Engineer: The target is large ribosomal subunit protein uL18 from Cytomitobacter.

Target sequence: MSRLAISFCRRQQRRRYKLRLNNAGNRLRLSVFKSNKFIYAQAIDDANHITIASVSSNSKDFPKDSLKTYGMESFKWIGKQIADKLKAKNKTKIVFDIGGWKMHGCIKALADTARENGLEF

Starting minibinder: DDFRERQFALQQKYADEAGDENRDEIASLFTRAVALPRSEADVQEFRRRLERFGLLSDDGVRFLREVLRAQ

Modelled complex:
């Protein structure tokens, strides 16, 4: 049994519990994950365990002709796309979940762009 | 965070194969599957839901079983 597998489930449970305690307004959780190559964002309704909207730089609709799949401008693109999708569903109030990453650089750029495009958090 | 990267890679792979209009439903299958305690019956339900999109579910099922063992 992998120690990483045990750590993954424990970490996920702790994050979910903490975010639930802080989400009295029933906001969607905008979860961001990045790998070495790609950026993933999804807006999760934790009460129903569903994803309301998702965007990835690994998707077919990512403009790879003009953007790298990982970089400052691609994080901004992700922020704009997820904001546009949530605005279309009238679900603009969110809590931002970046896991163990820090609010700087590209992650901050994603957050700033999402706010500029109408998300409240 | 090996499980999260694998989850998102699989979600995107399946979305690409099934068509982008199914992206959020496929993402919801994974979101539900990793959030709740699981049995083998739940693994088979996850398999059935994926296969409704015409997808080969083996990689997703293998992933979910690894998550289950990590409880």
């Amino acid at each position: 049994m992998s120690r990483l597998a045990i750590s993954f489930c424990r970490r996920q449970q702790r994050r979910r519990y903490k975010l639930r305690l802080n989400n009295a307004g029933n906001r969607l959780r905008l979860s961001v994950f990045k790998s070495n190559k790609f950026i993933y964002a999804q807006a999760i309704d934790d009460a129903n365990h569903i994803t309301i909207a998702s965007v990835s730089s690994n998707s077919k609709d990512f403009p790879k002709d003009s953007l790298k799949t990982y970089g400052m401008e691609s994080f901004k693109w992700i922020g704009k796309q997820i904001a546009d999708k949530l605005k279309a569903k009238n679900k603009t109030k969110i809590v931002f979940d970046i896991g163990g990453w820090k609010m700087h650089g590209c992650i901050k750029a994603l957050a700033d762009t999402a706010r500029e495009n109408g998300l409240e958090f | 965070d090996d499980f999260r990267e694998r989850q998102f890679a699989l979600q995107q792979k399946y979305a690409d194969e099934a068509g982008d209009e199914n992206r959020d439903e496929i993402a919801s299958l994974f979101t539900r599957a990793v959030a709740l305690p699981r049995s083998e019956a739940d693994v088979q339900e996850f398999r059935r839901r994926l296969e409704r999109f015409g997808l080969l579910s083996d990689d997703g099922v293998r992933f979910l079983r690894e998550v289950l063992r990590a409880q």

Analyst: All structures and binding effects discussed here are computed predictions, and none is measured.

Engineer: What does Glu5Gly/Gln12Ile/Asp24Gly do to the binder?

Analyst: Predicted binding is far weaker, and the binder has no reliable placement. In the baseline, Glu5 rests against target Phe33 and Ser35, and Gln12 against target Asn58 and Ser59. Asp24 hydrogen-bonds to target Ser54 and forms a salt bridge with Lys89. Glycine cannot replace those side-chain bonds and may loosen both helices, but no substitution can be singled out.

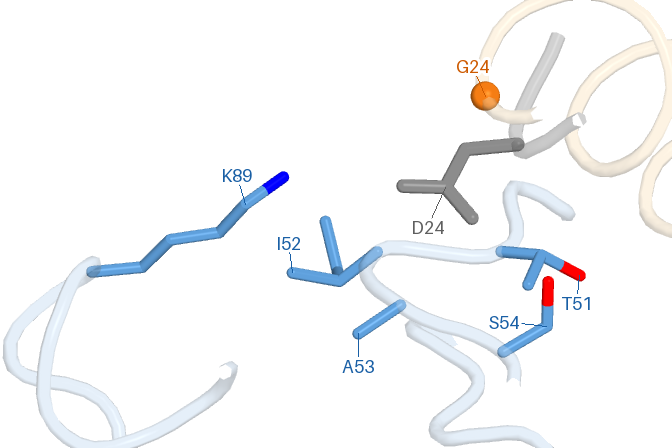
Asp24Gly overlaid on the earlier pose near target Ser54 and Lys89, with the old side chain gray, the new one orange and target residues blue. Here and below, any dashes link polar atoms that lie close in one sampled model; some don't hold up in repeat predictions, and the text doesn't count them.

Engineer: What about Val67Leu, in the fourth helix?

Analyst: Predicted affinity is higher, so this becomes the baseline. Valine only grazes target Cys9, and leucine makes no consistent target contact here. Binder Arg23 gains a salt bridge with target Asp61, but the local contacts don't explain the result.

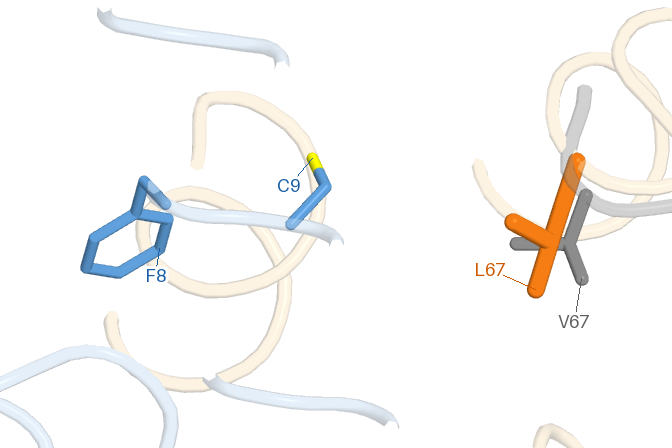
Val67Leu with target Phe8 and Cys9.

Engineer: And Arg23Phe/Ser28Ala, in the second helix?

Analyst: That is a large predicted loss, with no trustworthy pose. Phenylalanine cannot keep Arg23's salt bridge, and alanine lacks the hydroxyl of Ser28, which lies against target Ile50 and hydrogen-bonds to Thr51's backbone. Either could matter.

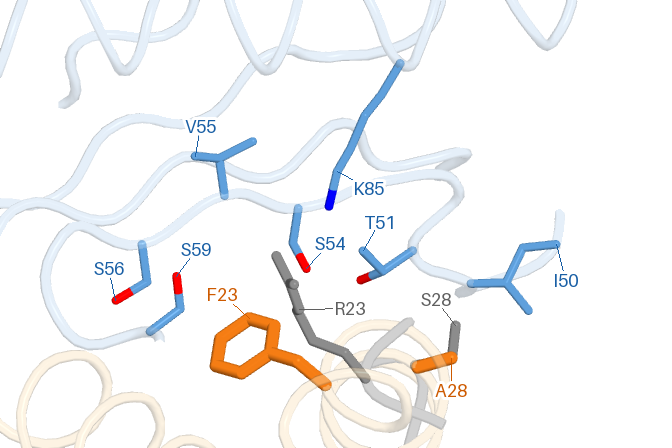
Arg23Phe/Ser28Ala with target Ile50, Thr51 and Ser54.

Engineer: How does Glu5Pro/Asp24Phe fare?

Analyst: It is predicted to be very harmful, leaving the pose uncertain. Proline may disturb the first helix, while phenylalanine puts a bulky nonpolar ring where Asp24 bonds to target Ser54 and Lys89.

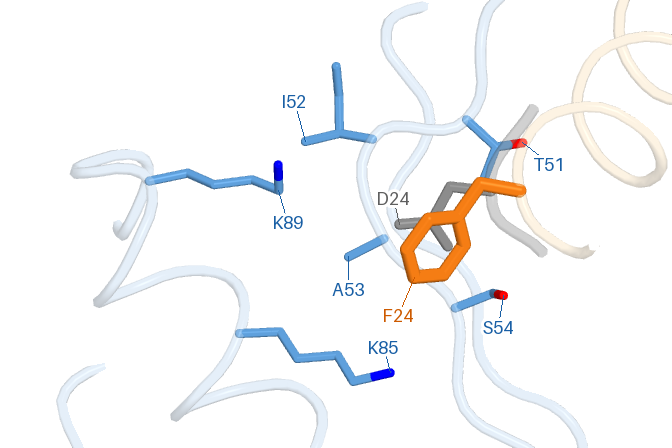
Asp24Phe with target Ser54 and Lys89.

Engineer: Suppose the step is Asp1Gln/Asp16Glu/Ala27Met.

Analyst: Predicted affinity is much lower, and no dependable complex emerges. Asp1 only brushes target Phe33, Asp16 makes a backbone hydrogen bond to target Lys60, and Ala27 sits against target Thr51. Methionine may crowd that spot, though it isn't tested alone.

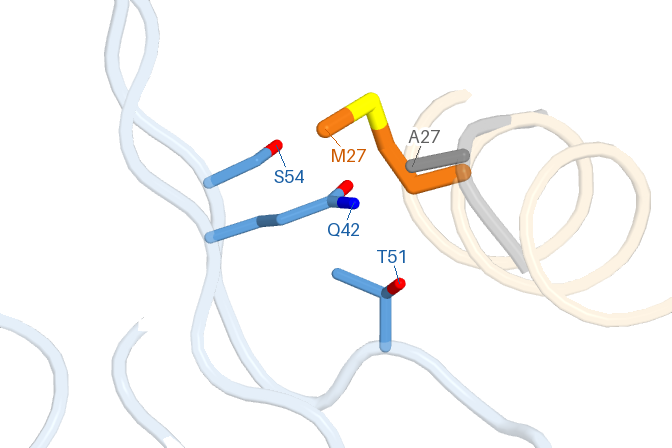
Ala27Met overlaid on the earlier pose, with target Gln42, Thr51 and Ser54.

Engineer: What comes of Glu5Val/Phe8Val/Ala35Pro?

Analyst: It is computed to be strongly unfavorable, with no settled pose. Binder Phe8 nestles among target Phe33, Tyr40 and Gln42, which valine may be too short to span. Valine also suits helices poorly, and proline could distort the second helix where Ala35 meets target His49.

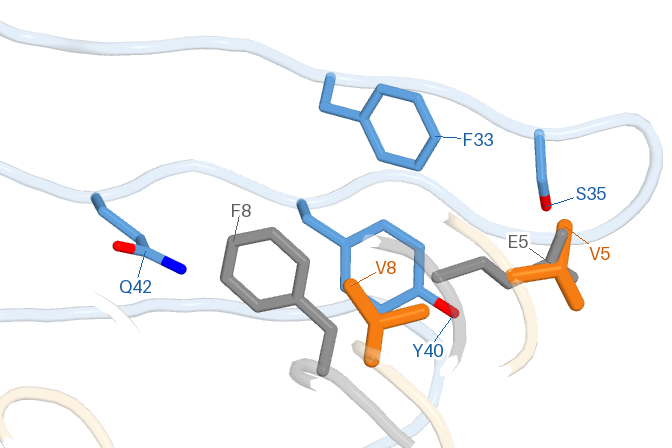
Glu5Val and Phe8Val with target Phe33, Ser35, Tyr40 and Gln42.

Engineer: And Asp24Trp/Ala27His/Thr31Lys?

Analyst: Predicted binding is much weaker, and the placement is unreliable. The three original residues line the target strand from Thr51 to Ser54, with binder Thr31 hydrogen-bonding to Thr51. Larger side chains plausibly hold the helix off that strand.

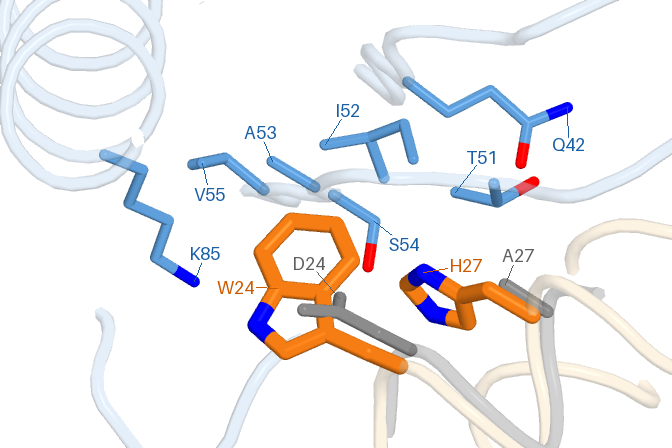
Asp24Trp and Ala27His overlaid on the earlier pose, along target Thr51 to Val55.

Engineer: What happens with Arg4His/Asp16Ala?

Analyst: The predicted loss is large. Histidine keeps Arg4's contact with target Phe33, adds target Phe8 and avoids the like charge of target Arg16. However, Ala16 no longer holds target Lys60, and binder Asp24 loses its salt bridge with Lys89. Those losses may outweigh the local gains.

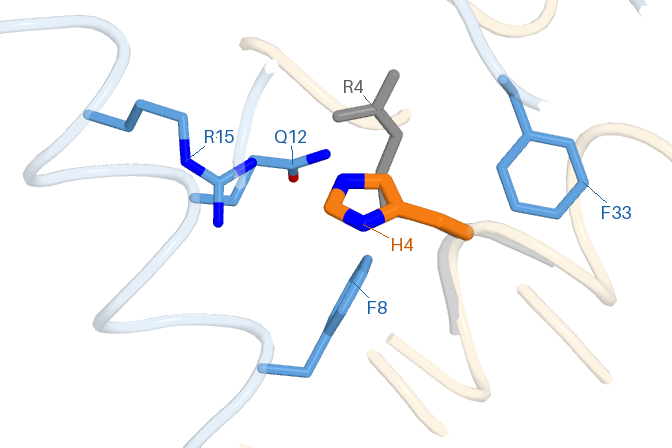
Arg4His with target Phe8 and Phe33, the old binder overlaid on the new pose.

Engineer: How about Glu5Asp/Gln7Phe?

Analyst: The pair is predicted to be harmless but no help, so the baseline stays. The shorter aspartate keeps the charge and still meets target Phe33, though not Ser35. Neither residue at binder position 7 engages the target consistently. Binder Phe3 gains contacts with target Leu4, Ala5 and Phe8, without a net benefit.

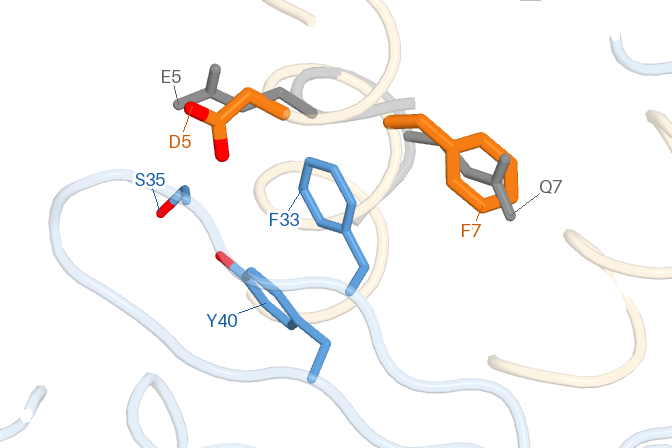
Glu5Asp/Gln7Phe with target Phe33, Ser35 and Tyr40, the old binder overlaid on the new pose.

Engineer: What does Arg23Tyr/Thr31Gln give?

Analyst: Much lower predicted affinity, without a credible pose. Tyrosine brings a ring to Arg23's polar surroundings near target Ser54 and Asp61, and glutamine may be too long to copy Thr31's bond with target Thr51.

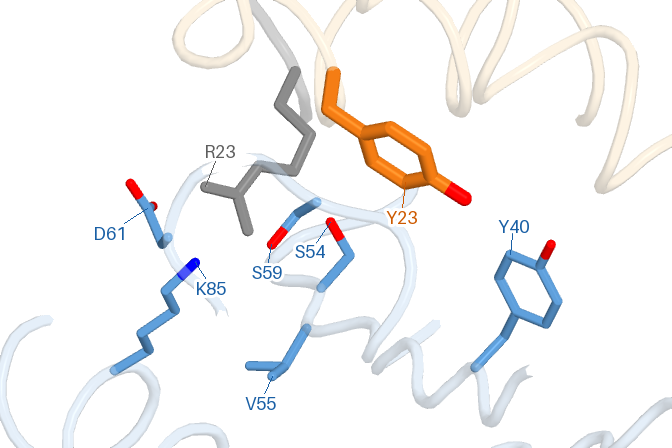
Arg23Tyr with target Ser54, Asp61 and Lys85.

Engineer: And Glu5Leu/Arg23Leu/Ala27Gln?

Analyst: This is computed to be highly unfavorable, and the binder's position is unresolved. Two charged interface residues become nonpolar, and a longer side chain faces target Thr51. Their effects can't be separated.

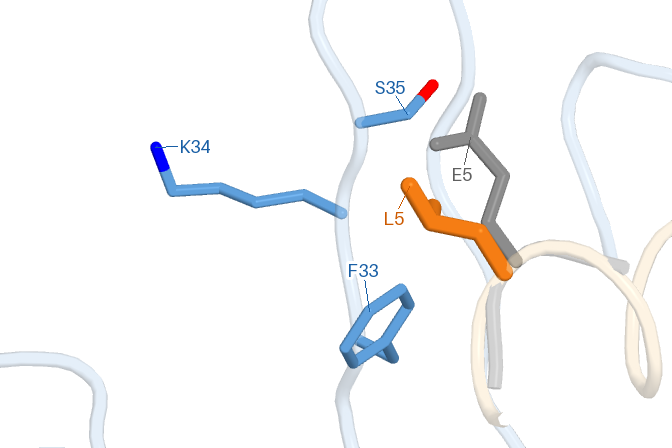
Glu5Leu with target Phe33, Lys34 and Ser35.

Engineer: Where does Asp1Glu/Asp16Trp land?

Analyst: Predicted binding is weaker. Tryptophan keeps the backbone bond to target Lys60, leans on Ser59 and hydrogen-bonds to Asn58's backbone. But Glu1 loses the faint touch on target Phe33, and the salt bridge from binder Asp24 to target Lys89 disappears. Extra contacts at one position need not improve the whole.

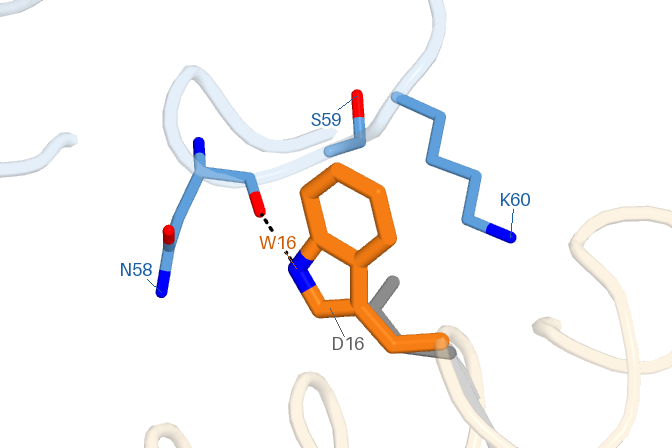
Asp16Trp with target Asn58, Ser59 and Lys60.

Engineer: What about Phe3Met/Ala35Leu?

Analyst: It brings a predicted gain and becomes the baseline. Phe3 has no consistent contact in the preceding baseline, whereas Met3 lies against target Leu4, Ala5 and Phe8. Position 35 trades target His49 for Arg15, Arg16 and Leu19, with a backbone hydrogen bond to Arg16. Both substitutions plausibly bury nonpolar surface along the target's N-terminal helix, since even arginine offers a hydrocarbon stem. Neither earns the credit alone.

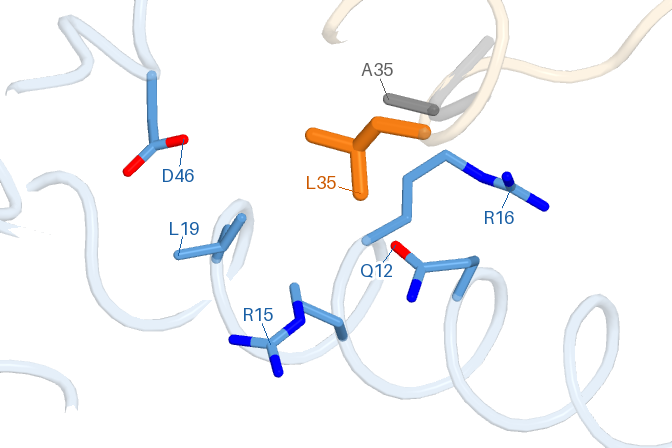
Ala35Leu with target Arg15, Arg16 and Leu19, the old binder overlaid on the new pose.

Engineer: How does Phe8Leu/Ala9Met/Gln12Leu compare?

Analyst: Predicted affinity is far lower. Leu8 keeps target Phe33 and Tyr40 but misses Gln42. Met9 reaches target Phe38, and Leu12 leaves target Asn58 and Ser59 for Phe38 and Tyr40. The first helix may be shifting toward those aromatic residues, at the expense of the loop.

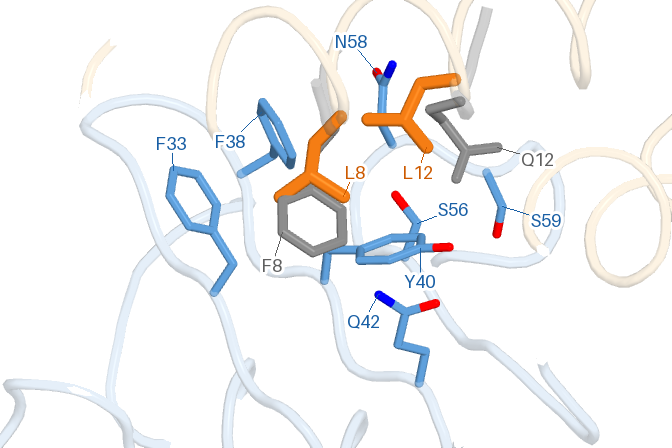
Phe8Leu and Gln12Leu with target Phe33, Phe38, Tyr40 and Asn58.

Engineer: And Phe8Leu/Arg23Gln/Leu56Asn?

Analyst: Predicted binding is stronger, and all three carry forward. Leu8 now keeps target Phe33, Tyr40 and Gln42, so a ring isn't essential there. Gln23 gives up arginine's bonds to target Ser59 and Asp61, but also removes a positive charge near target Lys85. That salt bridge is therefore dispensable here, and its loss alone is unlikely to explain the earlier results at position 23. Position 56 has no regular target contact either way, while binder Arg4 gains a hydrogen bond to target Ser31. The source of the gain isn't isolated.

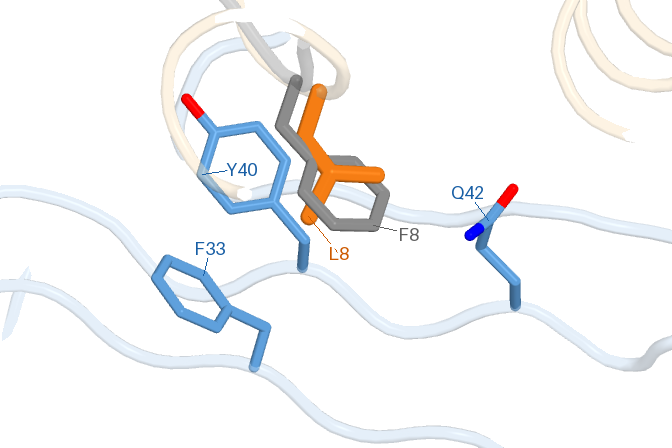
Phe8Leu with target Phe33, Tyr40 and Gln42.

Engineer: What does Ala9Met do by itself?

Analyst: It is predicted to be harmful. Like alanine, methionine only skims target Tyr40 and Asn58. Meanwhile binder Leu8 loses target Gln42, Leu35 loses target Arg15, and Pro37 loses target Arg16. The added bulk seems to unsettle the fit without supplying anything.

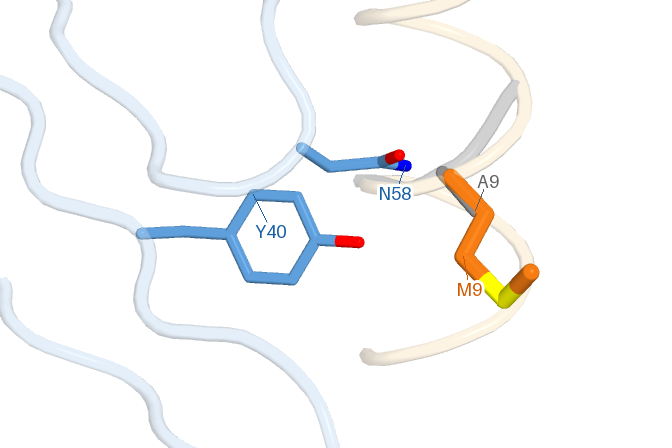
Ala9Met with target Tyr40 and Asn58.

Engineer: And Gln12Leu alone?

Analyst: That is a large predicted loss. Glutamine lies against target Ser56, Asn58 and Ser59, whereas leucine keeps only Ser56 and turns to Phe38 and Tyr40. Binder Asp16 loses its Ser59 contact and backbone bond to Lys60, and Leu8 loses target Gln42. A nonpolar side chain apparently draws the helix away from this polar loop, which could account for much of the loss with Phe8Leu/Ala9Met/Gln12Leu.

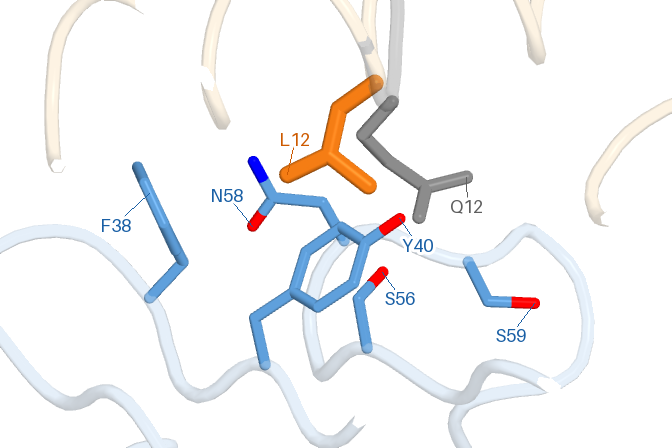
Gln12Leu with target Phe38, Tyr40, Ser56, Asn58 and Ser59.

Engineer: What follows from Asp24Pro/Leu36Ala/Ala70Lys?

Analyst: Predicted affinity is lower. Proline cannot form the salt bridge with target Lys89, and Ala36 scarcely reaches target His49. Lys70 gives up alanine's contacts with target Met1, Ala5 and Ile6, and binder Met3 also loses its hold on that helix. Any of these could contribute.

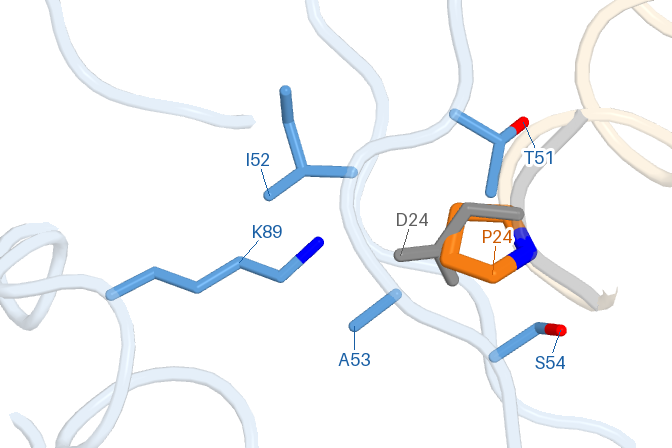
Asp24Pro with target Thr51, Ile52 and Lys89.

Engineer: How does Gly19Pro/Leu36His turn out?

Analyst: It is computed to be very unfavorable. Pro19 loses glycine's light contact with target Lys60 and may constrain the binder's loop. His36 only grazes target His49, where leucine fits closely, and binder Met3 again loses target Leu4, Ala5 and Phe8.

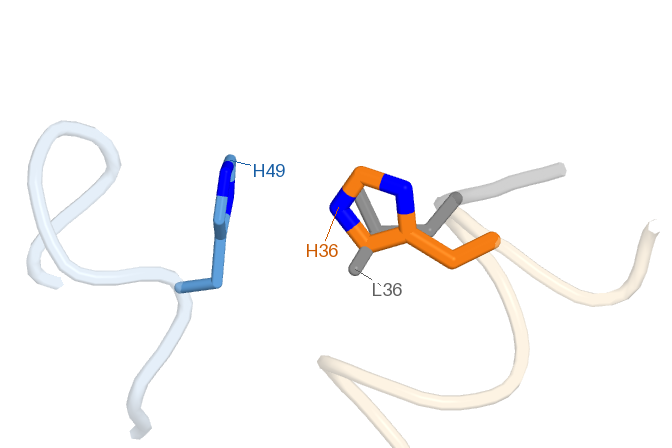
Leu36His with target His49, the old binder overlaid on the new pose.

Engineer: Which design is best overall?

Analyst: The one carrying Phe3Met/Phe8Leu/Arg23Gln/Ala35Leu/Leu56Asn/Val67Leu. Its predicted binding is far stronger than the starting design's, and its modelled interface is confident.

Final sequence: DDMRERQLALQQKYADEAGDENQDEIASLFTRAVLLPRSEADVQEFRRRLERFGLNSDDGVRFLRELLRAQ

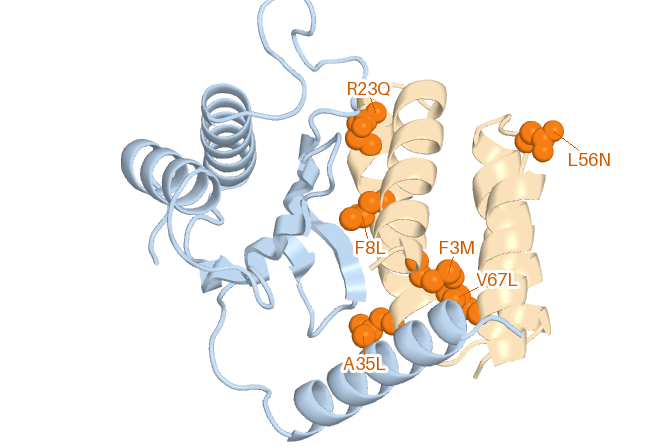
The final complex, with the target pale blue, the binder pale orange and side chains that differ from the start as orange spheres.

Engineer: What does this target want from a binder?

Analyst: The predictions favor nonpolar side chains along its N-terminal helix. Binder Met3, Leu67 and Ala70 cover the stretch from Met1 to Cys9 in the final model, and Leu35 meets target Arg15 and Arg16. Binder Leu8 suits target Phe33, Tyr40 and Gln42, and Leu36 suits target His49.

Elsewhere they favor polar residues: binder Gln12 and Asp16 at the target's Asn58 to Lys60 loop, an acid at position 5 near target Phe33, and Asp24 opposite target Lys89. Small Ala27, Ser28 and Thr31 fit along target Ile50 and Thr51, and neutral glutamine serves at binder position 23.

The clearest substitutions to avoid are leucine at 12 and methionine at 9, each predicted to be harmful alone. Bulk at 24, 27 or 31, large nonpolar residues at 23, and proline or glycine within the contacting helices also look unfavorable, though that evidence comes only from combined substitutions.